# Shaping a minibinder against a DUF4440 domain-containing protein

Target, a DUF4440 domain-containing protein: MDLTALTPVQRSLWSRVEELWQLGIAQDPEPVRRALHPDYCGWVTGTDAPHDRAAAVASVGPGSPRILGHRLEPLAVSVFEDMVGVVHYRYEADVETTAGAGRSVTGRWSEVYLRRNGEWTMISVSGGPDGER

Starting binder: MFNNDIIDLILLKDIVEESGDPDVLEMYKIYKSDPEFREEFRSFLRNVKKEYKKEYKKDNGDKKDKKLKDDYFLKYFFKYHKDFLEDYKKKK

Predicted complex (target, then binder):
Amino acid sequence: MDLTALTPVQRSLWSRVEELWQLGIAQDPEPVRRALHPDYCGWVTGTDAPHDRAAAVASVGPGSPRILGHRLEPLAVSVFEDMVGVVHYRYEADVETTAGAGRSVTGRWSEVYLRRNGEWTMISVSGGPDGER
Amino acid sequence: MFNNDIIDLILLKDIVEESGDPDVLEMYKIYKSDPEFREEFRSFLRNVKKEYKKEYKKDNGDKKDKKLKDDYFLKYFFKYHKDFLEDYKKKK
């Protein structure tokens, strides 16, 4: 998608998506916790049930698998009533497993955001790695 | 935003496909359904990492060899994985 065609509000939403990936790379769970709504609920493809905010935060932190690099391909960036943001994108990431081996992973995310006090807070995600069900 | 549980899920799937080990297959299935298991498994992997890195450094110094490090990881993973799984199941 052509990012130069985004409105300012749409651009702010996409910038927030990029910021959240940087927070995950930093492996610091406290900023991640603050970026998620208290009632956040997401679902990773390949797992049997949705997860909550606490589980999402627990998946990030020192000792978690590391993201060494990533590339995001936005497919849709939508804003409703200046209040709800929905993004759909593909990702490609180079990660380090606990075995010390690098892996390239690809997948997709659909993410939903709520705009509060001029800031986008994540309320849900759906997606995950290609090849899972 | 990236969810780091994806990486360990892929790791388990790869080990199952490579080894055919029935205990790893069971761990993969539990990982998909049990958030507490995911946290315990991360701790298990950190402990395995500490042990194989110590032995790797003792044997090879600071030599950088990704394939050899992976062999050391798998050696210690398979040394402890069965006990880890049984200990987890006893707690439940």
């Amino acid at each position: 998608m052509d990012l130069t065609a985004l409105t300012p509000v749409q651009r702010s939403l996409w910038s927030r998506v990029e910021e959240l990936w940087q927070l995950g790379i930093a492996q610091d769970p406290e900023p991640v916790r603050r970026a998620l709504h208290p009632d956040y609920c997401g679902w990773v493809t390949g797992t049997d049930a949705p997860h909550d905010r606490a589980a999402a935060v627990a998946s990030v932190g020192p000792g978690s698998p590391r993201i060494l690099g990533h590339r995001l391909e936005p497919l849709a960036v939508s804003v409703f009533e200046d209040m709800v943001g929905v993004v759909h994108y593909r990702y490609e990431a180079d990660v380090e497993t606990t075995a010390g081996a690098g892996r390239s992973v690809t997948g997709r995310w659909s993410e939903v955001y709520l705009r509060r006090n001029g800031e986008w807070t994540m309320i849900s995600v759906s997606g995950g790695p290609d090849g899972e069900r | 935003m990236f969810n780091n549980d994806i990486i360990d899920l892929i790791l388990l799937k790869d080990i199952v496909e490579e080894s055919g080990d029935p205990d790893v297959l069971e761990m993969y299935k539990i990982y998909k359904s049990d958030p507490e298991f995911r946290e315990e498994f991360r701790s298990f992997l950190r402990n395995v990492k500490k042990e194989y890195k110590k032995e790797y450094k003792k044997d090879n110094g600071d030599k950088k060899d990704k394939k050899l490090k992976d062999d050391y990881f798998l050696k210690y993973f398979f040394k402890y994985h069965k006990d880890f799984l049984e200990d987890y199941k006893k707690k439940k």

All structures and binding outcomes described here are computational predictions, and none comes from an experiment.

## The first helix and its neighbours

The first round put phenylalanine in place of the binder's Asn4, aspartate in place of Ile10 and glutamine in place of Asp14. The combination was predicted to be neutral, so the starting design remained the parent, the best design so far. Asn4 had hydrogen-bonded to the backbone of target Ser59, whereas Phe4 reached a hydrophobic patch that included target Trp21, Ile67 and Val95. Asp10 traded contact with target Val105 for a salt bridge to Arg133, and Gln14 lost the bridge to target Arg103. Gains and losses may have cancelled.

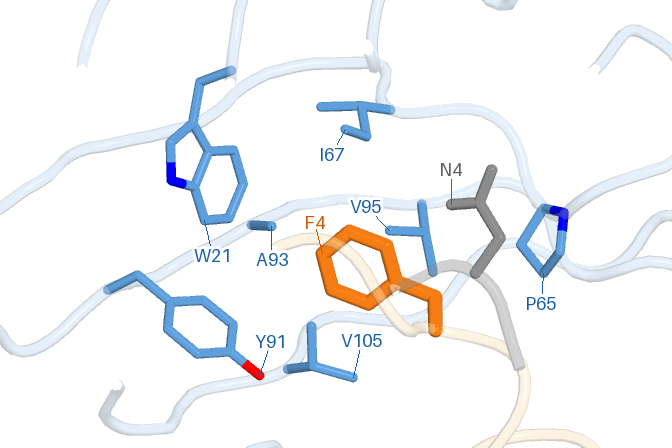
Phenylalanine (orange) in place of Asn4 (gray), with target residues in blue, including Trp21, Pro65, Ile67 and Val95. Only one of the repeated predictions is pictured each time, with dashes for its possible hydrogen bonds; the text counts only contacts that most of the models share.

Methionine in place of Asn3, isoleucine in place of Leu11 and leucine in place of Arg42 ranked lower than the parent. Met3 kept contact with target Trp109 but lost Val44, while Ile11 settled against target Thr97. Leucine's side chain could not reproduce the hydrogen bond from Arg42 to the backbone of target Ala58, one plausible cost.

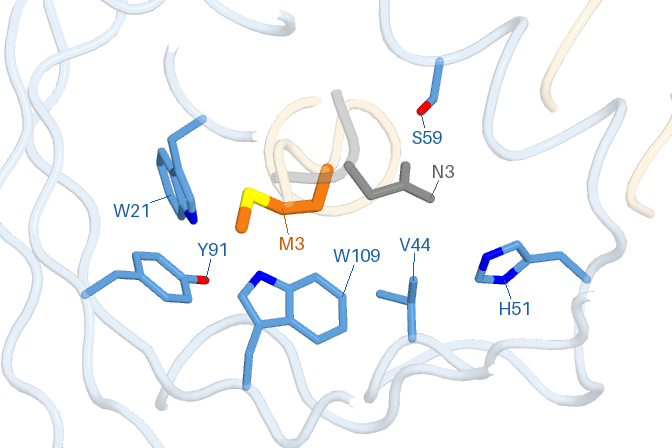
Methionine in place of Asn3, near target Val44, His51 and Trp109.

Next came valine in place of Ile6, leucine in place of Lys32 and valine in place of Tyr52, a set expected to hurt. The shorter Val6 still touched target Val44 and Pro129 but no longer reached Trp109. Leu32 kept a backbone hydrogen bond to target Asp48 while losing Gly46, and Val52 lacked the hydroxyl that had bonded to the backbone of target Ala99. Any of these losses could have contributed.

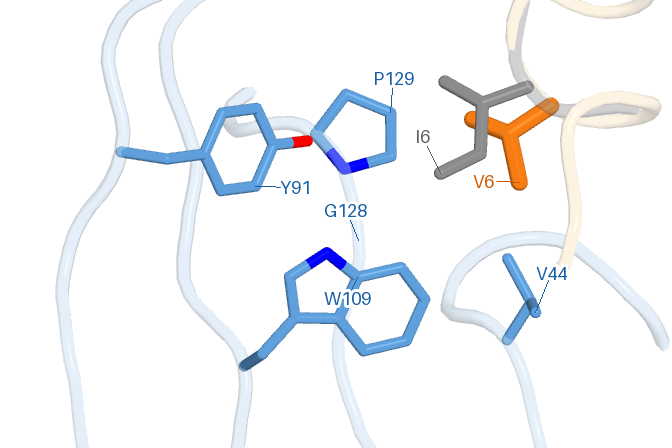
Valine in place of Ile6, with target Val44, Trp109 and Pro129.

## The helices facing the target's loops

With threonine in place of Asn3, tyrosine in place of Arg42 and asparagine in place of Phe73, the design ranked far lower. In the parent, Asn3 had touched target Val44 and Trp109, Arg42 had bonded to target Ala58, and Phe73 had rested on target Ala99. The variant could not be placed reliably on the target, so the drop could not be traced to particular contacts.

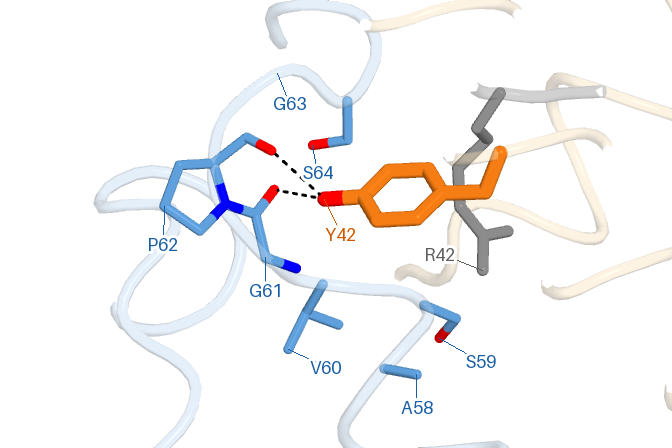
Tyrosine in place of Arg42, with the target stretch from Ala58 to Ser64.

On its own, tyrosine in place of Lys32 was predicted to be deleterious. The new residue on the second helix lay against target Gly46 and Thr47, but the backbone hydrogen bond to target Asp48 disappeared, as did the bond from binder Asn4 to target Ser59. Fitting the ring may have shifted the binder enough to break them.

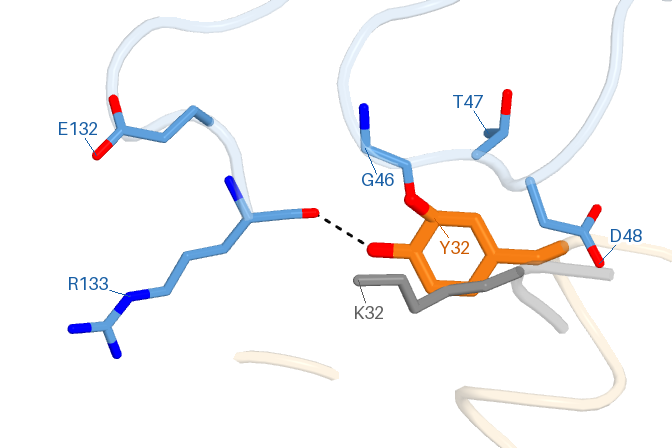
Tyrosine in place of Lys32, beside target Gly46, Thr47 and Asp48.

On the third helix, glutamine in place of both Arg42 and Leu45, with serine in place of Tyr52, was expected to hurt. Gln45 preserved the contact with target Thr98. The shorter Gln42 and Ser52, however, lost the hydrogen bonds to the target backbone at Ala58 and Ala99, suggesting that polar groups needed sufficient reach here.

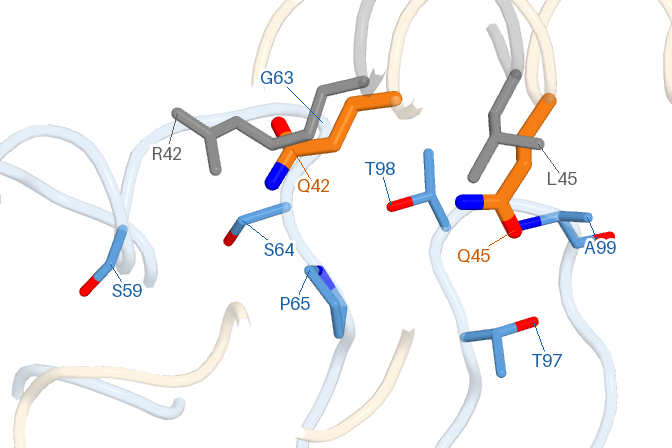
Glutamines in place of Arg42 and Leu45, near target Ser64, Pro65 and Thr98.

A round combining lysine in place of Asp14, glutamate in place of Lys32 and tyrosine in place of Lys49 ranked far below the parent. No dependable model of the complex emerged. Asp14 had paired with target Arg103 and Lys32 had sat beside target Asp48, so both charge reversals may have introduced repulsion. Lys49 had only grazed target Thr98.

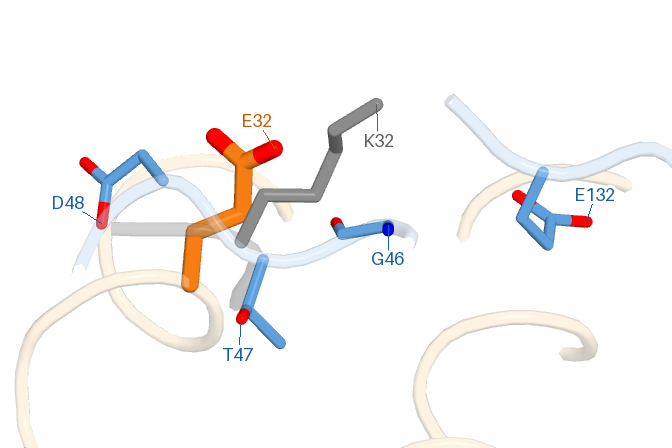
Glutamate in place of Lys32, with target Gly46, Thr47, Asp48 and Glu132.

Tyrosine in place of Lys13 left the ranking essentially unchanged and was not kept. The lysine had formed a salt bridge with target Glu132 and a hydrogen bond to the Gly131 backbone, while the tyrosine found no lasting partner. Those polar links seemed dispensable, perhaps because water competed well for them.

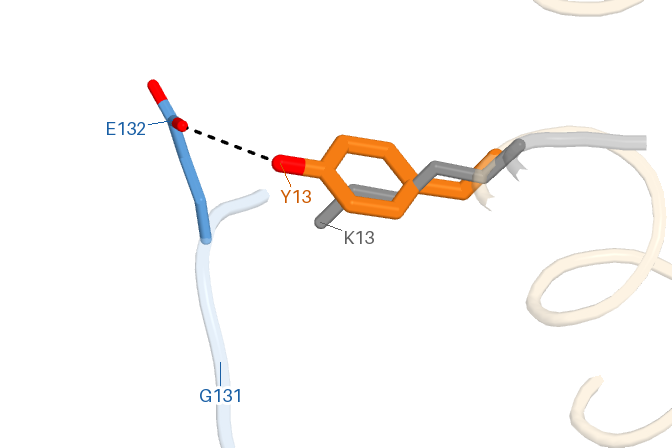
Tyrosine in place of Lys13, near target Gly131 and Glu132.

Leucine in place of Lys13, glutamate in place of Arg42 and tryptophan in place of Phe73 were together predicted to be deleterious. Each found a new target partner: Leu13 touched Arg133, Glu42 bonded to the backbone of Ser64 instead of Ala58, and Trp73 met Ala101 instead of Ala99. Elsewhere, binder Asn3 lost target Trp109 and binder Tyr28 lost its bond to target Glu132. The new contacts apparently did not repay the losses.

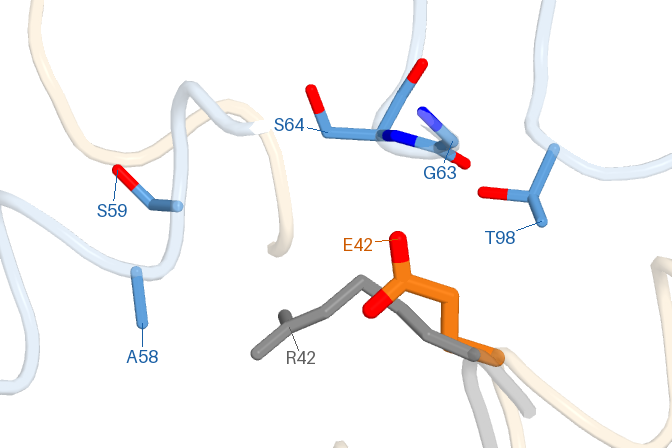
Glutamate in place of Arg42, with target Ala58, Ser64 and Thr98.

## The N-terminus and the hydrophobic pocket

Proline in place of Phe2 was predicted to be neutral, and the parent stayed. Phe2 had contacted target Trp21, Ile67, Tyr91, Val95 and Val105. The compact proline kept Trp21 and Ile67 and added Gly24 and Val60, suggesting that this pocket did not require an aromatic ring at position 2.

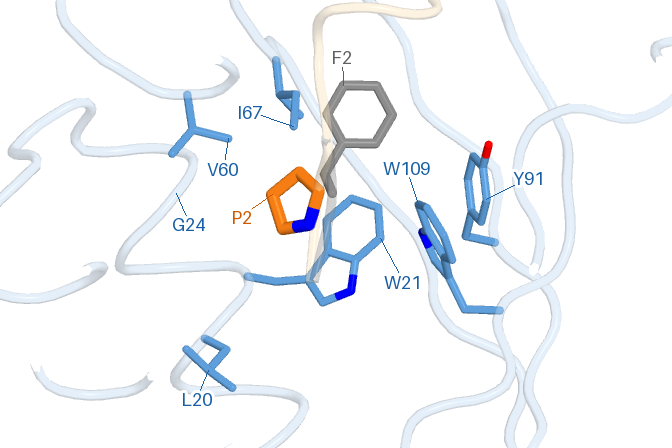
Proline in place of Phe2, among target Trp21, Gly24, Val60 and Ile67.

When proline in place of Phe2 came with glycine in place of Met1 and glutamine in place of Arg38, the design ranked lower. Gly1 retained backbone hydrogen bonds to target Tyr89 and Glu111 but had no side chain to lay against Leu20 and Val32. Pro2 moved over to target Val32, Leu36 and Met122, and Gln38 lost target Thr47. Since proline alone had been tolerated, the missing methionine was a plausible cause, though it was not separated from the Arg38 mutation.

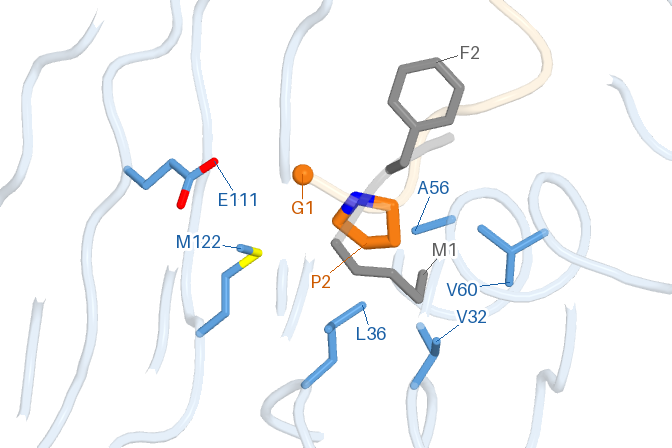
Proline in place of Phe2 and glycine in place of Met1, with the old binder laid onto the new pose near target Val32, Leu36, Glu111 and Met122.

Methionine in place of Asn4 ranked far higher, and this design became the parent. Met4 kept the contacts with target Ser59 and Pro65, hydrogen-bonded to Ser59 through its own backbone, and reached Ile67. A flexible nonpolar chain probably suited this surface better than an amide, which is costly to strip of water. The binder's tip also rearranged: Met1 moved to target Trp21, Ile67 and Trp109, while Phe2 lay among target Leu20, Val32 and Met122. Phenylalanine at position 4 had also reached Ile67, but its companion mutations may have masked any benefit.

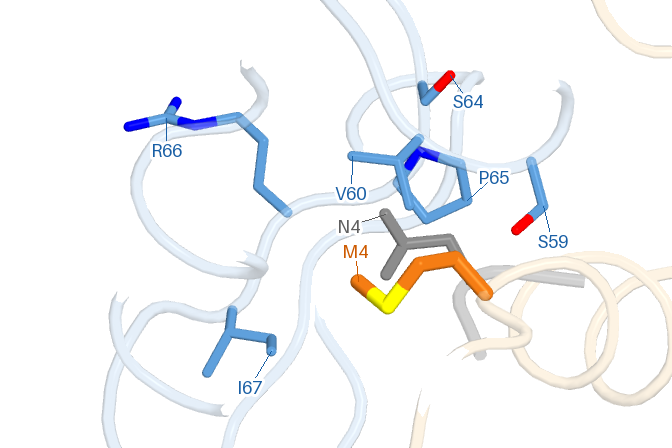
Methionine in place of Asn4, beside target Ser59, Pro65 and Ile67.

On the Met4 parent, tryptophan in place of Asn3, histidine in place of Asp5 and glutamine in place of Asp8 were predicted to be strongly deleterious. Asn3 had hydrogen-bonded to target His51 and Asp8 to target Thr98, while Asp5 had only brushed the surface. The variant's placement was too uncertain to interpret, although crowding by tryptophan and loss of those bonds were possible causes.

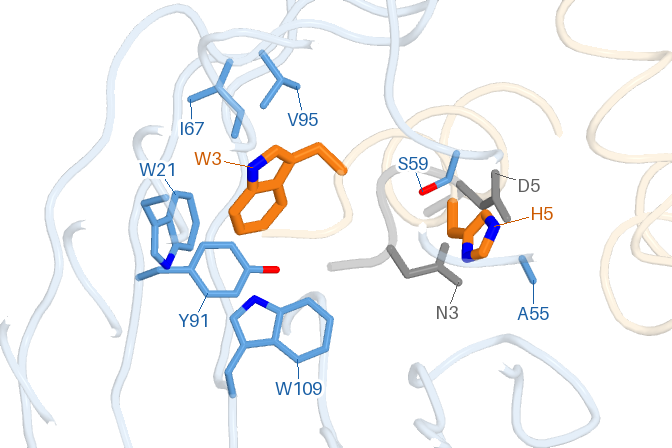
Tryptophan in place of Asn3 and histidine in place of Asp5, laid onto the parent's pose near target Trp21, Ala55, Ser59 and Trp109.

Alanine in place of Met4 was expected to hurt. Ala4 retained the backbone hydrogen bond to target Ser59 and the contact with Pro65, but fell short of Ile67, and binder Met1 shifted back toward target Leu20 and Val32. This suggested that methionine's length mattered, beyond simply removing the asparagine.

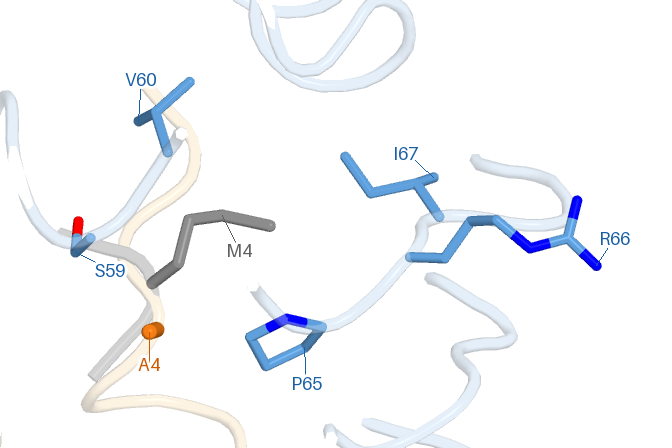
Alanine in place of Met4, with target Ser59, Pro65 and Ile67.

## The rim and the pocket

With arginine in place of Ser33, the design ranked level with the parent and was set aside. Both residues touched target Asp48, and the added positive charge produced no salt bridge in the model despite the neighbouring acid.

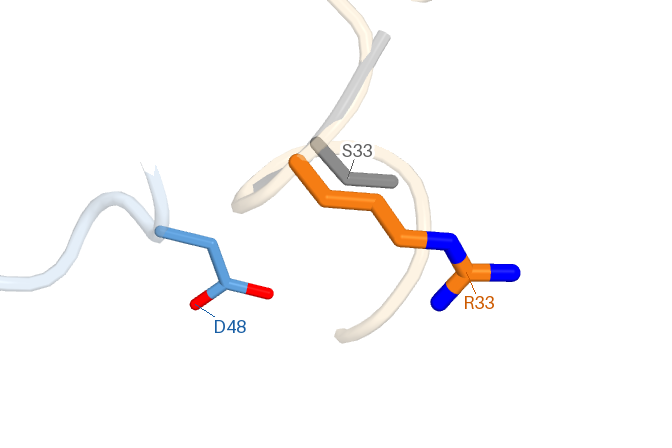
Arginine in place of Ser33, next to target Asp48.

Arginine in place of Lys49, methionine in place of Lys66 and leucine in place of Asp70 ranked lower. Arg49 kept target Ala99, added Gly100 and formed a salt bridge with Glu96, while binder Glu39 lost target Ala58. Binder positions 66 and 70 had little contact before or after. The contacts did not readily explain the decline.

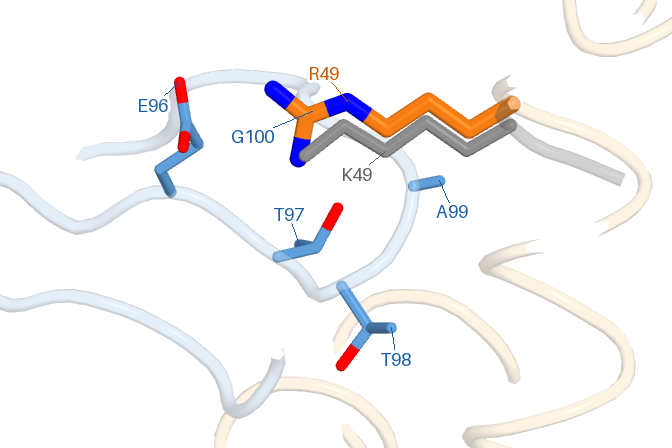
Arginine in place of Lys49, along the target stretch from Glu96 to Gly100.

Proline in place of Phe2, valine in place of Glu39 and leucine in place of Lys69 were predicted to be beneficial, and all were carried forward. Pro2 sat against target Trp21, Val60 and Ile67, while Met1 took over the space among target Leu20, Val32, Leu36 and Met122 that Phe2 had filled. Val39 only skimmed target Ala58, where Glu39 had rested, and position 69 still had no stable target contact. The exchange within the pocket may have helped, but proline alone had been neutral before Met4 was present, and no single mutation could be credited.

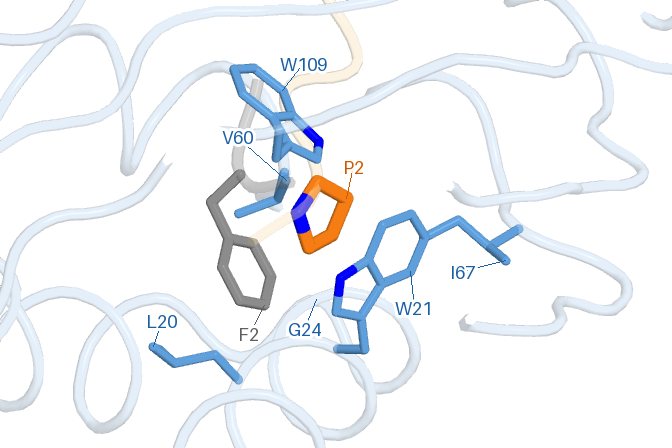
Proline in place of Phe2, with the old binder laid onto the new pose among target Trp21, Val60 and Ile67.

## The whole interface

The best design carried Pro2, Met4, Val39 and Leu69. It ranked far higher than the start, and its interface was modelled with confidence.

Final binder: MPNMDIIDLILLKDIVEESGDPDVLEMYKIYKSDPEFRVEFRSFLRNVKKEYKKEYKKDNGDKKDKKLLDDYFLKYFFKYHKDFLEDYKKKK

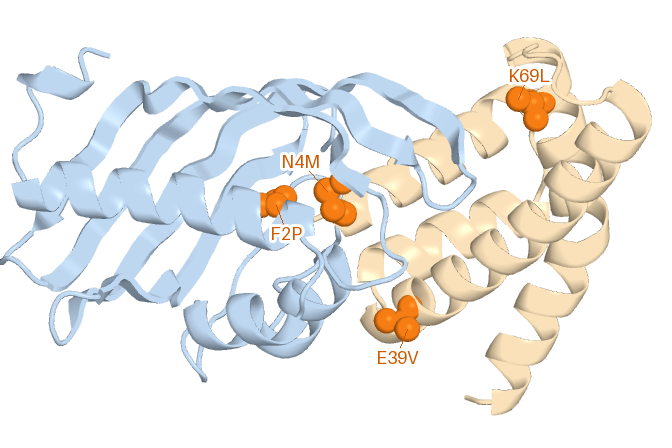
The final complex, with the target pale blue, the binder pale orange and the side chains that differ from the start as orange spheres.

The predictions favored a binder anchored by a largely nonpolar N-terminus. The clearest preference was at position 4, for a long hydrophobic side chain reaching target Pro65 and Ile67; asparagine and alanine both ranked below methionine. In the final model, Met1 filled the pocket by target Leu20 and Val32, with its backbone bonded to target Tyr89, Trp109 and Glu111. A compact proline sufficed at position 2, and the binder's Ile6, Ile7 and Ile10 extended the nonpolar face.

Around that anchor, the predictions favored keeping Asn3 against target Val44 and Trp109, Lys32 beside target Asp48, and the long hydrogen-bond donors Arg42 and Tyr52 within reach of the target backbone. Of these, only Lys32 was mutated alone, so the other preferences were less certain. The designs that ranked lower argued against trimming the anchor's methionines, placing tyrosine at position 32 and, more tentatively, setting like charges beside target Asp48 or Arg103. An added salt bridge at the rim was no guarantee of stronger predicted binding.